# Editing a minibinder against a SprT-like domain-containing protein

The target is a SprT-like domain-containing protein from the Patescibacteria group, possibly a single domain of it.

Target sequence: MVSSAKNYQRSNRITAVKLPLGDTAISHARNLLTLKDLGQRQTLGQSLLDELCDAAAIDIVNVKVSDTQQYHRRRGGRVVFKQYGYYRPRSRYIYIQNRTAVRGQVLAAKTFLDTLLHEWLHHYDTLKLGLNSIHTAGFYHRLKHLKMKLGIS

Starting binder, 68 residues: QLPDQERFVLEKEDGTSAIIDVSTGDTRAQIYAKVKKAVRKVLGPGASQKEIDDLSDEVFALIMAIIQ

Folding the sequences together gives this model.
Amino acid sequence: MVSSAKNYQRSNRITAVKLPLGDTAISHARNLLTLKDLGQRQTLGQSLLDELCDAAAIDIVNVKVSDTQQYHRRRGGRVVFKQYGYYRPRSRYIYIQNRTAVRGQVLAAKTFLDTLLHEWLHHYDTLKLGLNSIHTAGFYHRLKHLKMKLGIS
Amino acid sequence: QLPDQERFVLEKEDGTSAIIDVSTGDTRAQIYAKVKKAVRKVLGPGASQKEIDDLSDEVFALIMAIIQ
Repeated sequence: MVSSAKNYQRSNRITAVKLPLGDTAISHARNLLTLKDLGQRQTLGQSLLDELCDAAAIDIVNVKVSDTQQYHRRRGGRVVFKQYGYYRPRSRYIYIQNRTAVRGQVLAAKTFLDTLLHEWLHHYDTLKLGLNSIHTAGFYHRLKHLKMKLGIS
Repeated sequence: QLPDQERFVLEKEDGTSAIIDVSTGDTRAQIYAKVKKAVRKVLGPGASQKEIDDLSDEVFALIMAIIQ
């Protein structure tokens, strides 16, 4: 691809997403801000990402929303380490956790949606922009712009 | 190969939490710095340097085992 330095510079220069979004994507994002149910988040989360992939003209990515704890806490029992989400570009796969680590409460809708869009933006960077999608200032500017286009920030 | 992208959370019993966003392209030093920042946030200002270092080393080892 490009050198690491060129990738970093290019990632920082691109501060916006090119997404001709329609009312369907905006409606899905709005509704996700009110949902807590695992099944509803799974279905609507996938529908939102399908709309985003269509708008970007890139391959679909599959989302899995889970209630299971994946990682254990360390000695003392007071601190819990948990993976809230990830993106696997080779398998076109996004994982999002539906519950907090310690108290097991349903993840706040805003946090769930933020994590979902964060992981999707890695997909966009990879397939649309041809980037190694590291967490640059540009990445976070693109994420902010995506949220603005969806009407949620 | 296309790098994996991971979001981790470190959470204390009182609800204090910190997010650690990691990509395969991050260096080990960059990941450790993110871990240490998150550990300091969760443990709070009263934590000893030993407590911070010990938990940071543990969380760092867990992250490296997942992303390797």

All structures and binding effects described here come from computation, and none has been measured.

## Step 1: S23→N

The edit S23→N, on the binder's second strand, makes the modelled interaction weaker. Serine rests against target I134, whereas the asparagine version cannot be placed reliably, so there are no new contacts to compare. The longer amide may fit poorly beside this target loop. The starting design remains the incumbent.

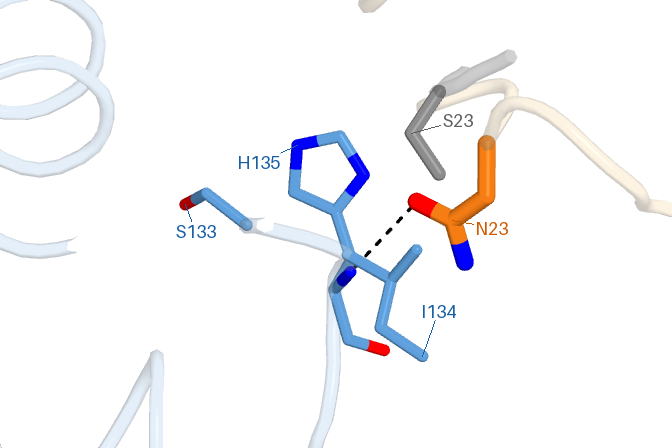
Binder edit S23→N, with the old side chain in gray, the new one in orange and target S133, I134 and H135 in blue. These views use one predicted model apiece and draw its polar contacts as dashes; the text counts only contacts that most of the models share.

## Step 2: P3→Y

With P3→Y in the binder's N-terminal loop, the modelled interaction gets much stronger. Proline touches only target N132, while tyrosine also reaches I134, plausibly because its broad ring can cover that hydrophobic side chain. Binder Q1 and Q5 gain backbone hydrogen bonds to target N132 and R88, so freeing the backbone from proline may help too. Some contacts go, including binder E13's salt bridge to target R78. This design becomes the incumbent.

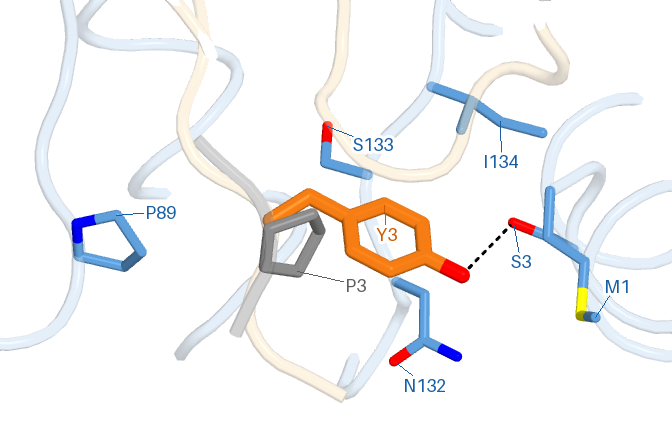
Binder edit P3→Y, shown with target residues including P89, N132 and I134.

## Step 3: L2→I and L62→F

Pairing L2→I in the N-terminal loop with L62→F on the second helix leaves the modelled interaction much weaker. Isoleucine keeps target P89 and the backbone hydrogen bond to R90, but no longer nestles against R90. Phenylalanine touches target H72 as well as F81, yet binder F8 and I63 lose F81, and binder L10 loses V79. The larger ring may disrupt this hydrophobic cluster, though the edits cannot be judged separately. Both are dropped.

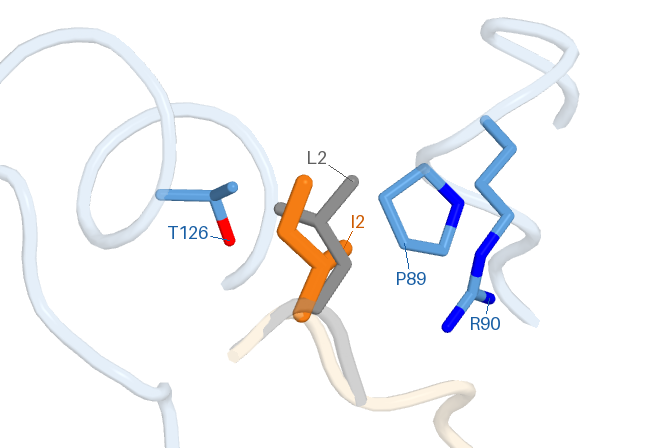
Binder edit L2→I beside target P89, R90 and T126.

## Step 4: L2→M and V9→I

This step combines L2→M with V9→I on the first strand, and the modelled interaction is essentially unchanged. Methionine trades packing against target R90 for T126 while keeping P89. Isoleucine preserves valine's backbone pairing with target K82 and its contact with Y84, and adds packing against K82. Both valine and isoleucine are β-branched and suit a strand, which may explain the tolerance. The incumbent stays.

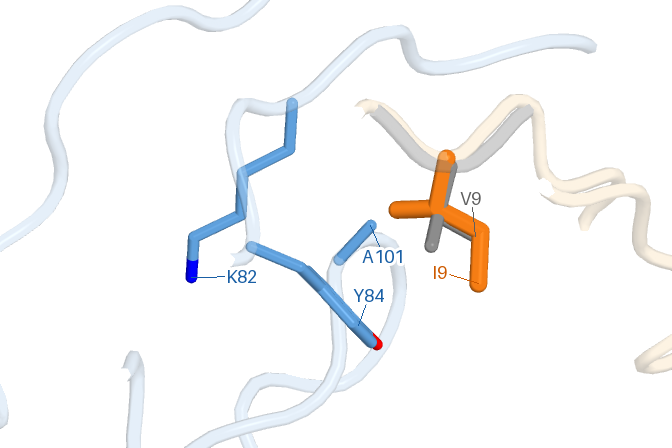
Binder edit V9→I with target K82, Y84 and A101.

## Step 5: T27→Y

T27→Y, in a binder loop, weakens the modelled interaction. Threonine has no consistent contact with the target, and tyrosine only grazes target S4. Meanwhile, binder Q5 loses its backbone hydrogen bond to target R88. The ring seems to find too little surface to bury itself against, and the edit is discarded.

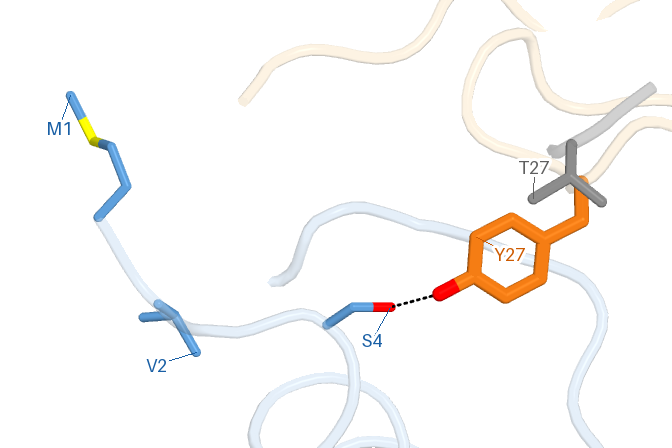
Binder edit T27→Y with target M1, V2 and S4.

## Step 6: V59→T

After V59→T on the second helix, the modelled interaction is stronger. Both side chains lie against target F81, and no other contact changes, so the contacts do not explain the gain. Threonine keeps valine's branched shape while exchanging a methyl for a hydroxyl, which presumably lets it occupy the same space. The edit joins Y3 in the incumbent.

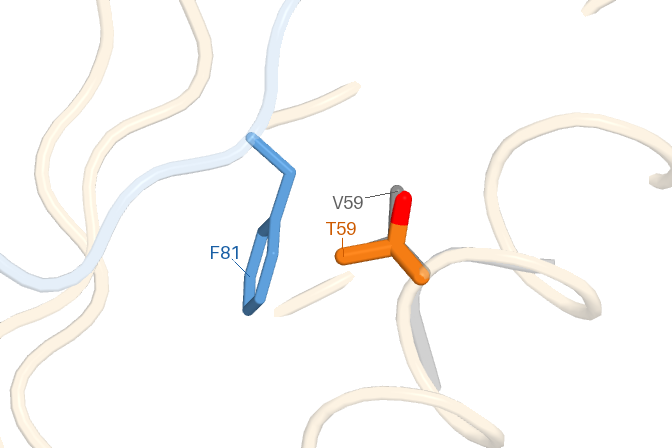
Binder edit V59→T next to target F81.

## Step 7: Q1→H

At the binder's N-terminus, Q1→H makes little difference to the modelled interaction. Either residue hydrogen-bonds to target N132 through the backbone, which asks little of the side chain. Farther away, binder E58 exchanges contact with target R74 for salt bridges to R73 and R75, without evident net benefit. The edit is not kept.

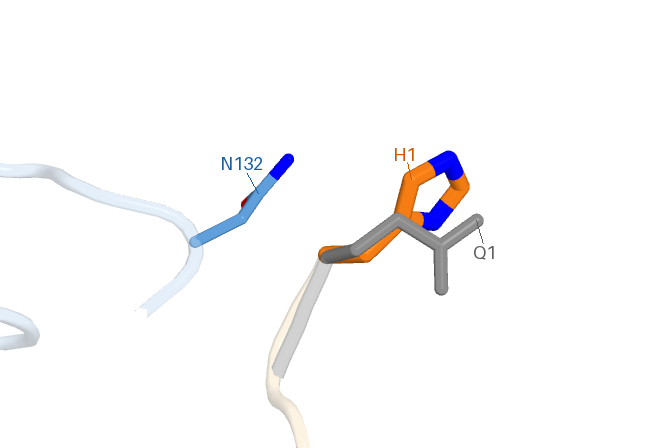
Binder edit Q1→H alongside target N132.

## Step 8: Q5→F

Q5→F on the first strand gives a much weaker modelled interaction. Glutamine pairs its backbone with target Y87, lies against Y87 and H122, and hydrogen-bonds to H122 and the backbone of S133. Phenylalanine retains the pairing and packing, but its ring cannot make those side-chain bonds. Binder S23 also loses its hydrogen bonds to target S133 and H135. This site appears to depend on a polar network that extra hydrophobic surface cannot replace, and the incumbent keeps Q5.

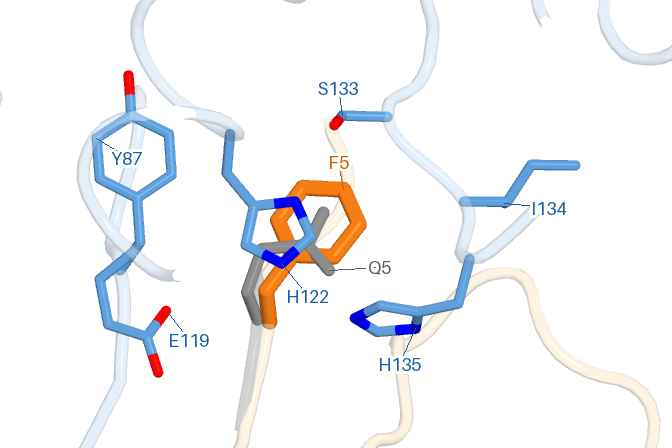
Binder edit Q5→F among target residues including Y87, H122, S133 and H135.

## Step 9: Q5→N

Q5→N shortens the same side chain by one methylene, and the modelled interaction weakens sharply. No dependable bound arrangement emerges, so the new contacts are unknown. A reasonable inference is that having an amide is not enough: it needs glutamine's reach to bond with target H122 and S133 while the backbone stays paired with Y87. The incumbent is unchanged.

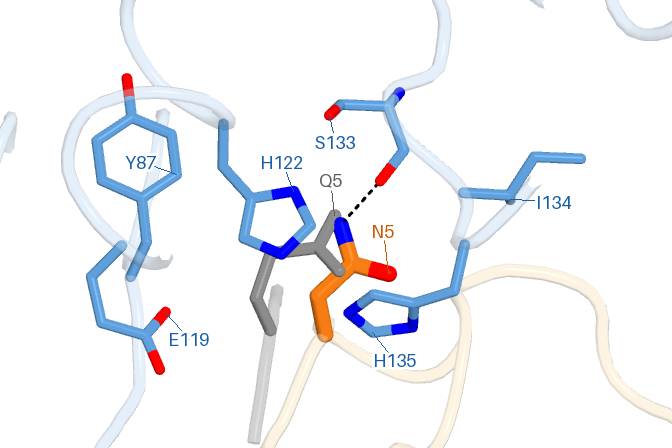
Binder edit Q5→N, with target Y87, H122 and S133 among the residues drawn.

## Step 10: Q5→N and L62→A

When Q5→N comes with L62→A on the second helix, the modelled interaction is again much weaker than the incumbent's. Asparagine reaches the backbone of target S133 but lacks the hydrogen bond to H122 and the pairing with Y87. Binder L2 also lets go of target P89 and R90, as though the shorter side chain pulls this segment out of place. Alanine keeps target F81 and loses H72. Since Q5→N is very costly alone, alanine's effect is unclear. Neither edit is retained.

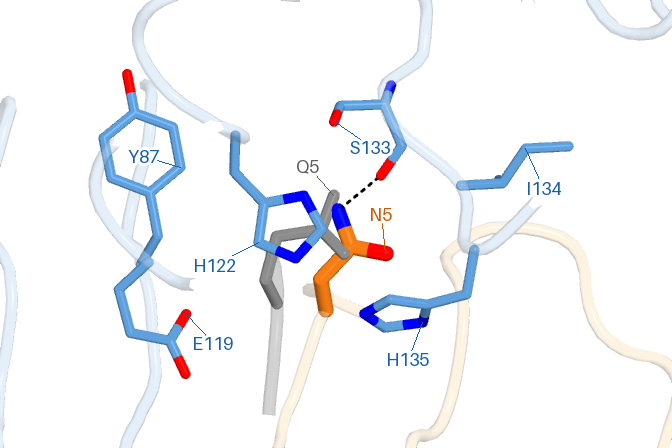
Binder edit Q5→N in the paired variant, near target Y87, H122, S133 and H135.

## Step 11: D26→L

The binder loop edit D26→L yields a weaker modelled interaction. Aspartate only brushes target I134, and leucine finds no lasting partner. Elsewhere, binder D4 loses its salt bridge to target R88, and binder E58 loses contact with target R74. A hydrophobic side chain with nothing to cover may unsettle the loop. Aspartate stays.

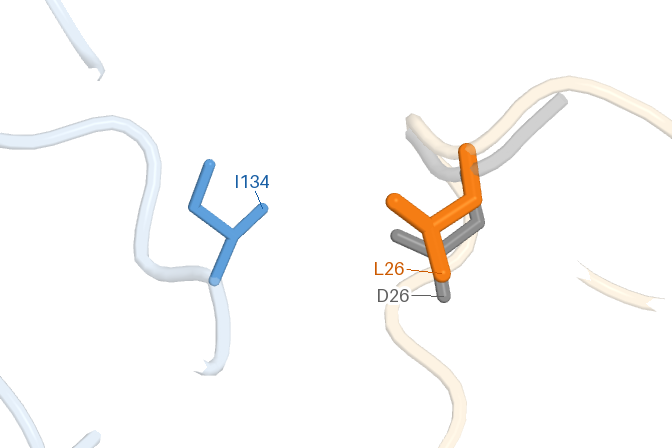
Binder edit D26→L with target I134.

## Step 12: E6→H and L62→K

Together, E6→H on the first strand and L62→K on the second helix strengthen the modelled interaction. Histidine keeps the hydrogen bond to target Q83 and gives up glutamate's salt bridge with R88 for contact with Y86. Lysine loses target H72 but still meets F81, probably through its aliphatic stem. A polar ring could suit the Q83 and Y86 surface well, but neither edit is tested alone, so the credit cannot be divided. Both enter the incumbent.

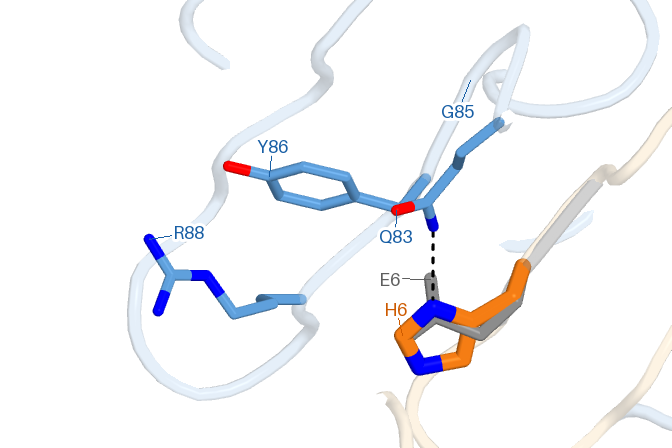
Binder edit E6→H with target Q83, G85, Y86 and R88.

## Step 13: S23→T

With S23→T on the second strand, the modelled interaction holds about level. Threonine keeps serine's hydrogen bond to the backbone of target S133, loses the one to H135 and gains contact with I134. Taken with asparagine's result on the starting design, this suggests that a small hydroxyl-bearing side chain suits the position. The incumbent retains serine.

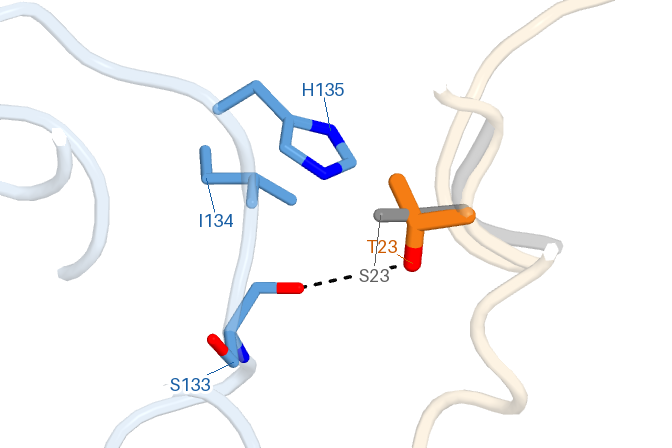
Binder edit S23→T beside target S133, I134 and H135.

## Step 14: L10→M

L10→M, on the first strand, makes the modelled interaction far weaker. Leucine spans target V79 and F81, whereas methionine touches only V79, and binder I66 loses F81 as well. The swap looks conservative, but a flexible, unbranched chain apparently fills this space less well than leucine. It is not carried forward.

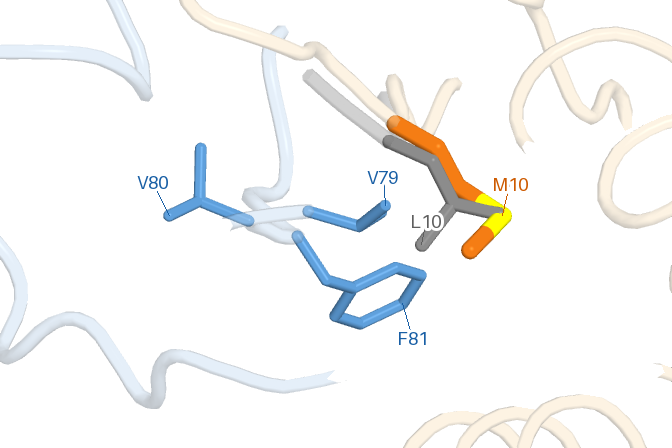
Binder edit L10→M with target V79, V80 and F81.

## Step 15: D26→S

D26→S in the binder loop leaves the modelled interaction about where it was. Aspartate's glancing contact with target I134 disappears, and nothing else shifts. Neither that contact nor the charge seems important, so leucine's cost in step 11 more likely comes from its bulk or hydrophobicity. The incumbent stands.

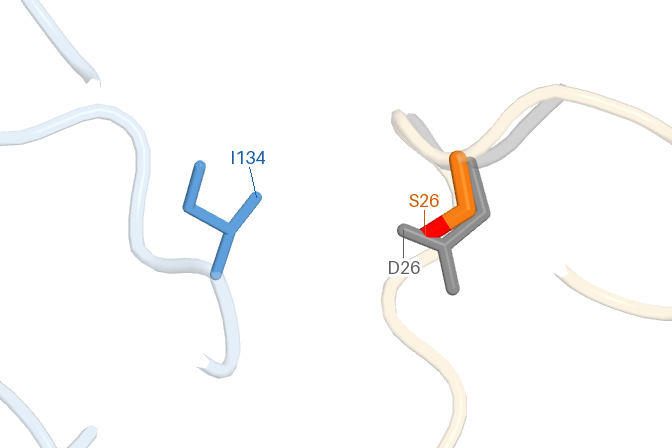
Binder edit D26→S shown with target I134.

## Step 16: L10→D

Under L10→D, back on the first strand, the modelled interaction becomes much weaker. Aspartate still touches target V79 and F81 and even hydrogen-bonds to the backbone of V80. However, binder E11 loses its backbone pairing with V80, and binder F8 loses F81. Burying a carboxylate in a hydrophobic patch is probably costly and may distort the strand pairing. Leucine is kept.

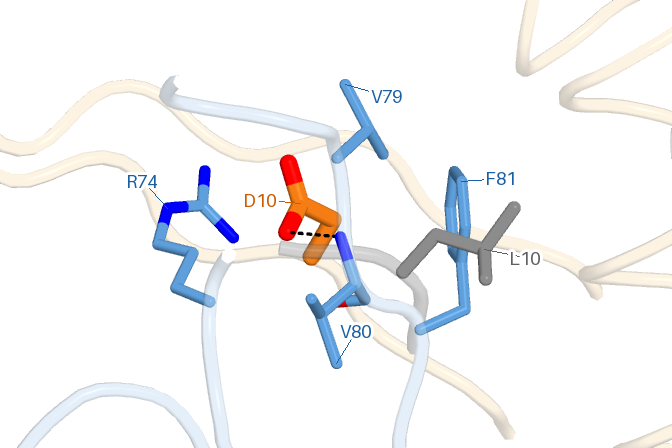
Binder edit L10→D with target R74, V79, V80 and F81.

## Step 17: Q1→L

Q1→L at the N-terminus has no appreciable effect on the modelled interaction. In this incumbent, glutamine has no persistent target contact, while leucine makes a backbone hydrogen bond to target N132. As with histidine, the side chain itself seems to matter little. The edit is set aside.

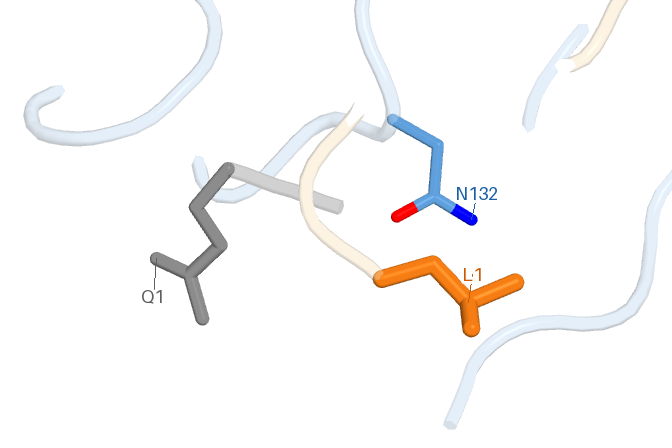
Binder edit Q1→L near target N132, with the old binder superimposed on the new pose.

## Step 18: K34→Y

On the first helix, K34→Y leaves the modelled interaction much the same. Lysine and tyrosine each only skim target H135, which suggests that the position is too peripheral for either a charge or a ring to contribute much. The incumbent keeps lysine.

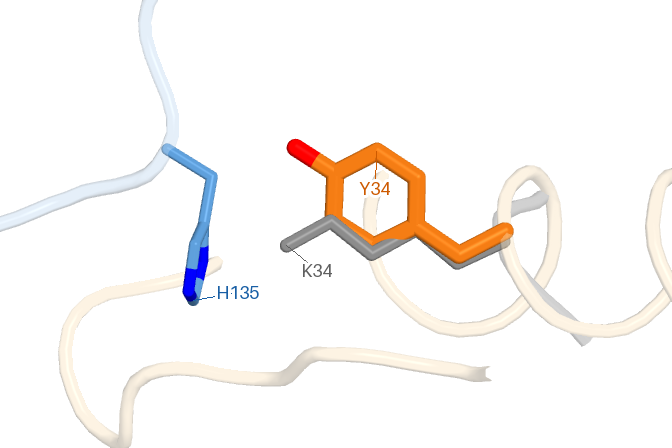
Binder edit K34→Y with target H135.

## The resulting design and what the target favors

The best design carries P3→Y, E6→H, V59→T and L62→K. Its modelled interaction is much stronger than the starting binder's, and its interface is predicted with confidence.

Final sequence: QLYDQHRFVLEKEDGTSAIIDVSTGDTRAQIYAKVKKAVRKVLGPGASQKEIDDLSDETFAKIMAIIQ

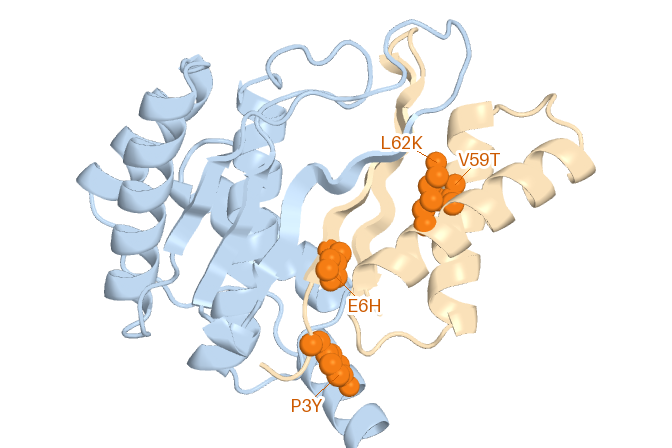
The whole final complex, with the target in pale blue, the binder in pale orange and side chains that differ from the start as orange spheres.

The predictions favor a binder strand that pairs with the target's V80 to Y87 stretch through the backbones of binder Q5, R7, V9 and E11. Position 5 does best with glutamine, apparently for both its reach and its hydrogen bonds to target H122 and S133. Binder R7 forms a salt bridge with target D114, and binder E11 hydrogen-bonds to target Y84 and A101, though neither position is tested by an edit.

Around target V79 and F81, they favor a closely fitted cluster involving binder F8, L10 and the second helix. Leucine is preferred at position 10 and threonine over valine at 59. Lysine at 62 and histidine at 6, the latter facing target Q83 and Y86, are favored as a pair.

Along the target's N132 to H135 loop, the preferences are tyrosine at binder position 3 and serine or threonine at 23. Binder positions 1 and 34 seem indifferent to the edits tried. The predictions argue against shortening Q5 or making it aromatic, putting methionine or aspartate at 10, loosening the packing around target F81, and placing bulky side chains at 26 or 27, where they find little target surface to cover.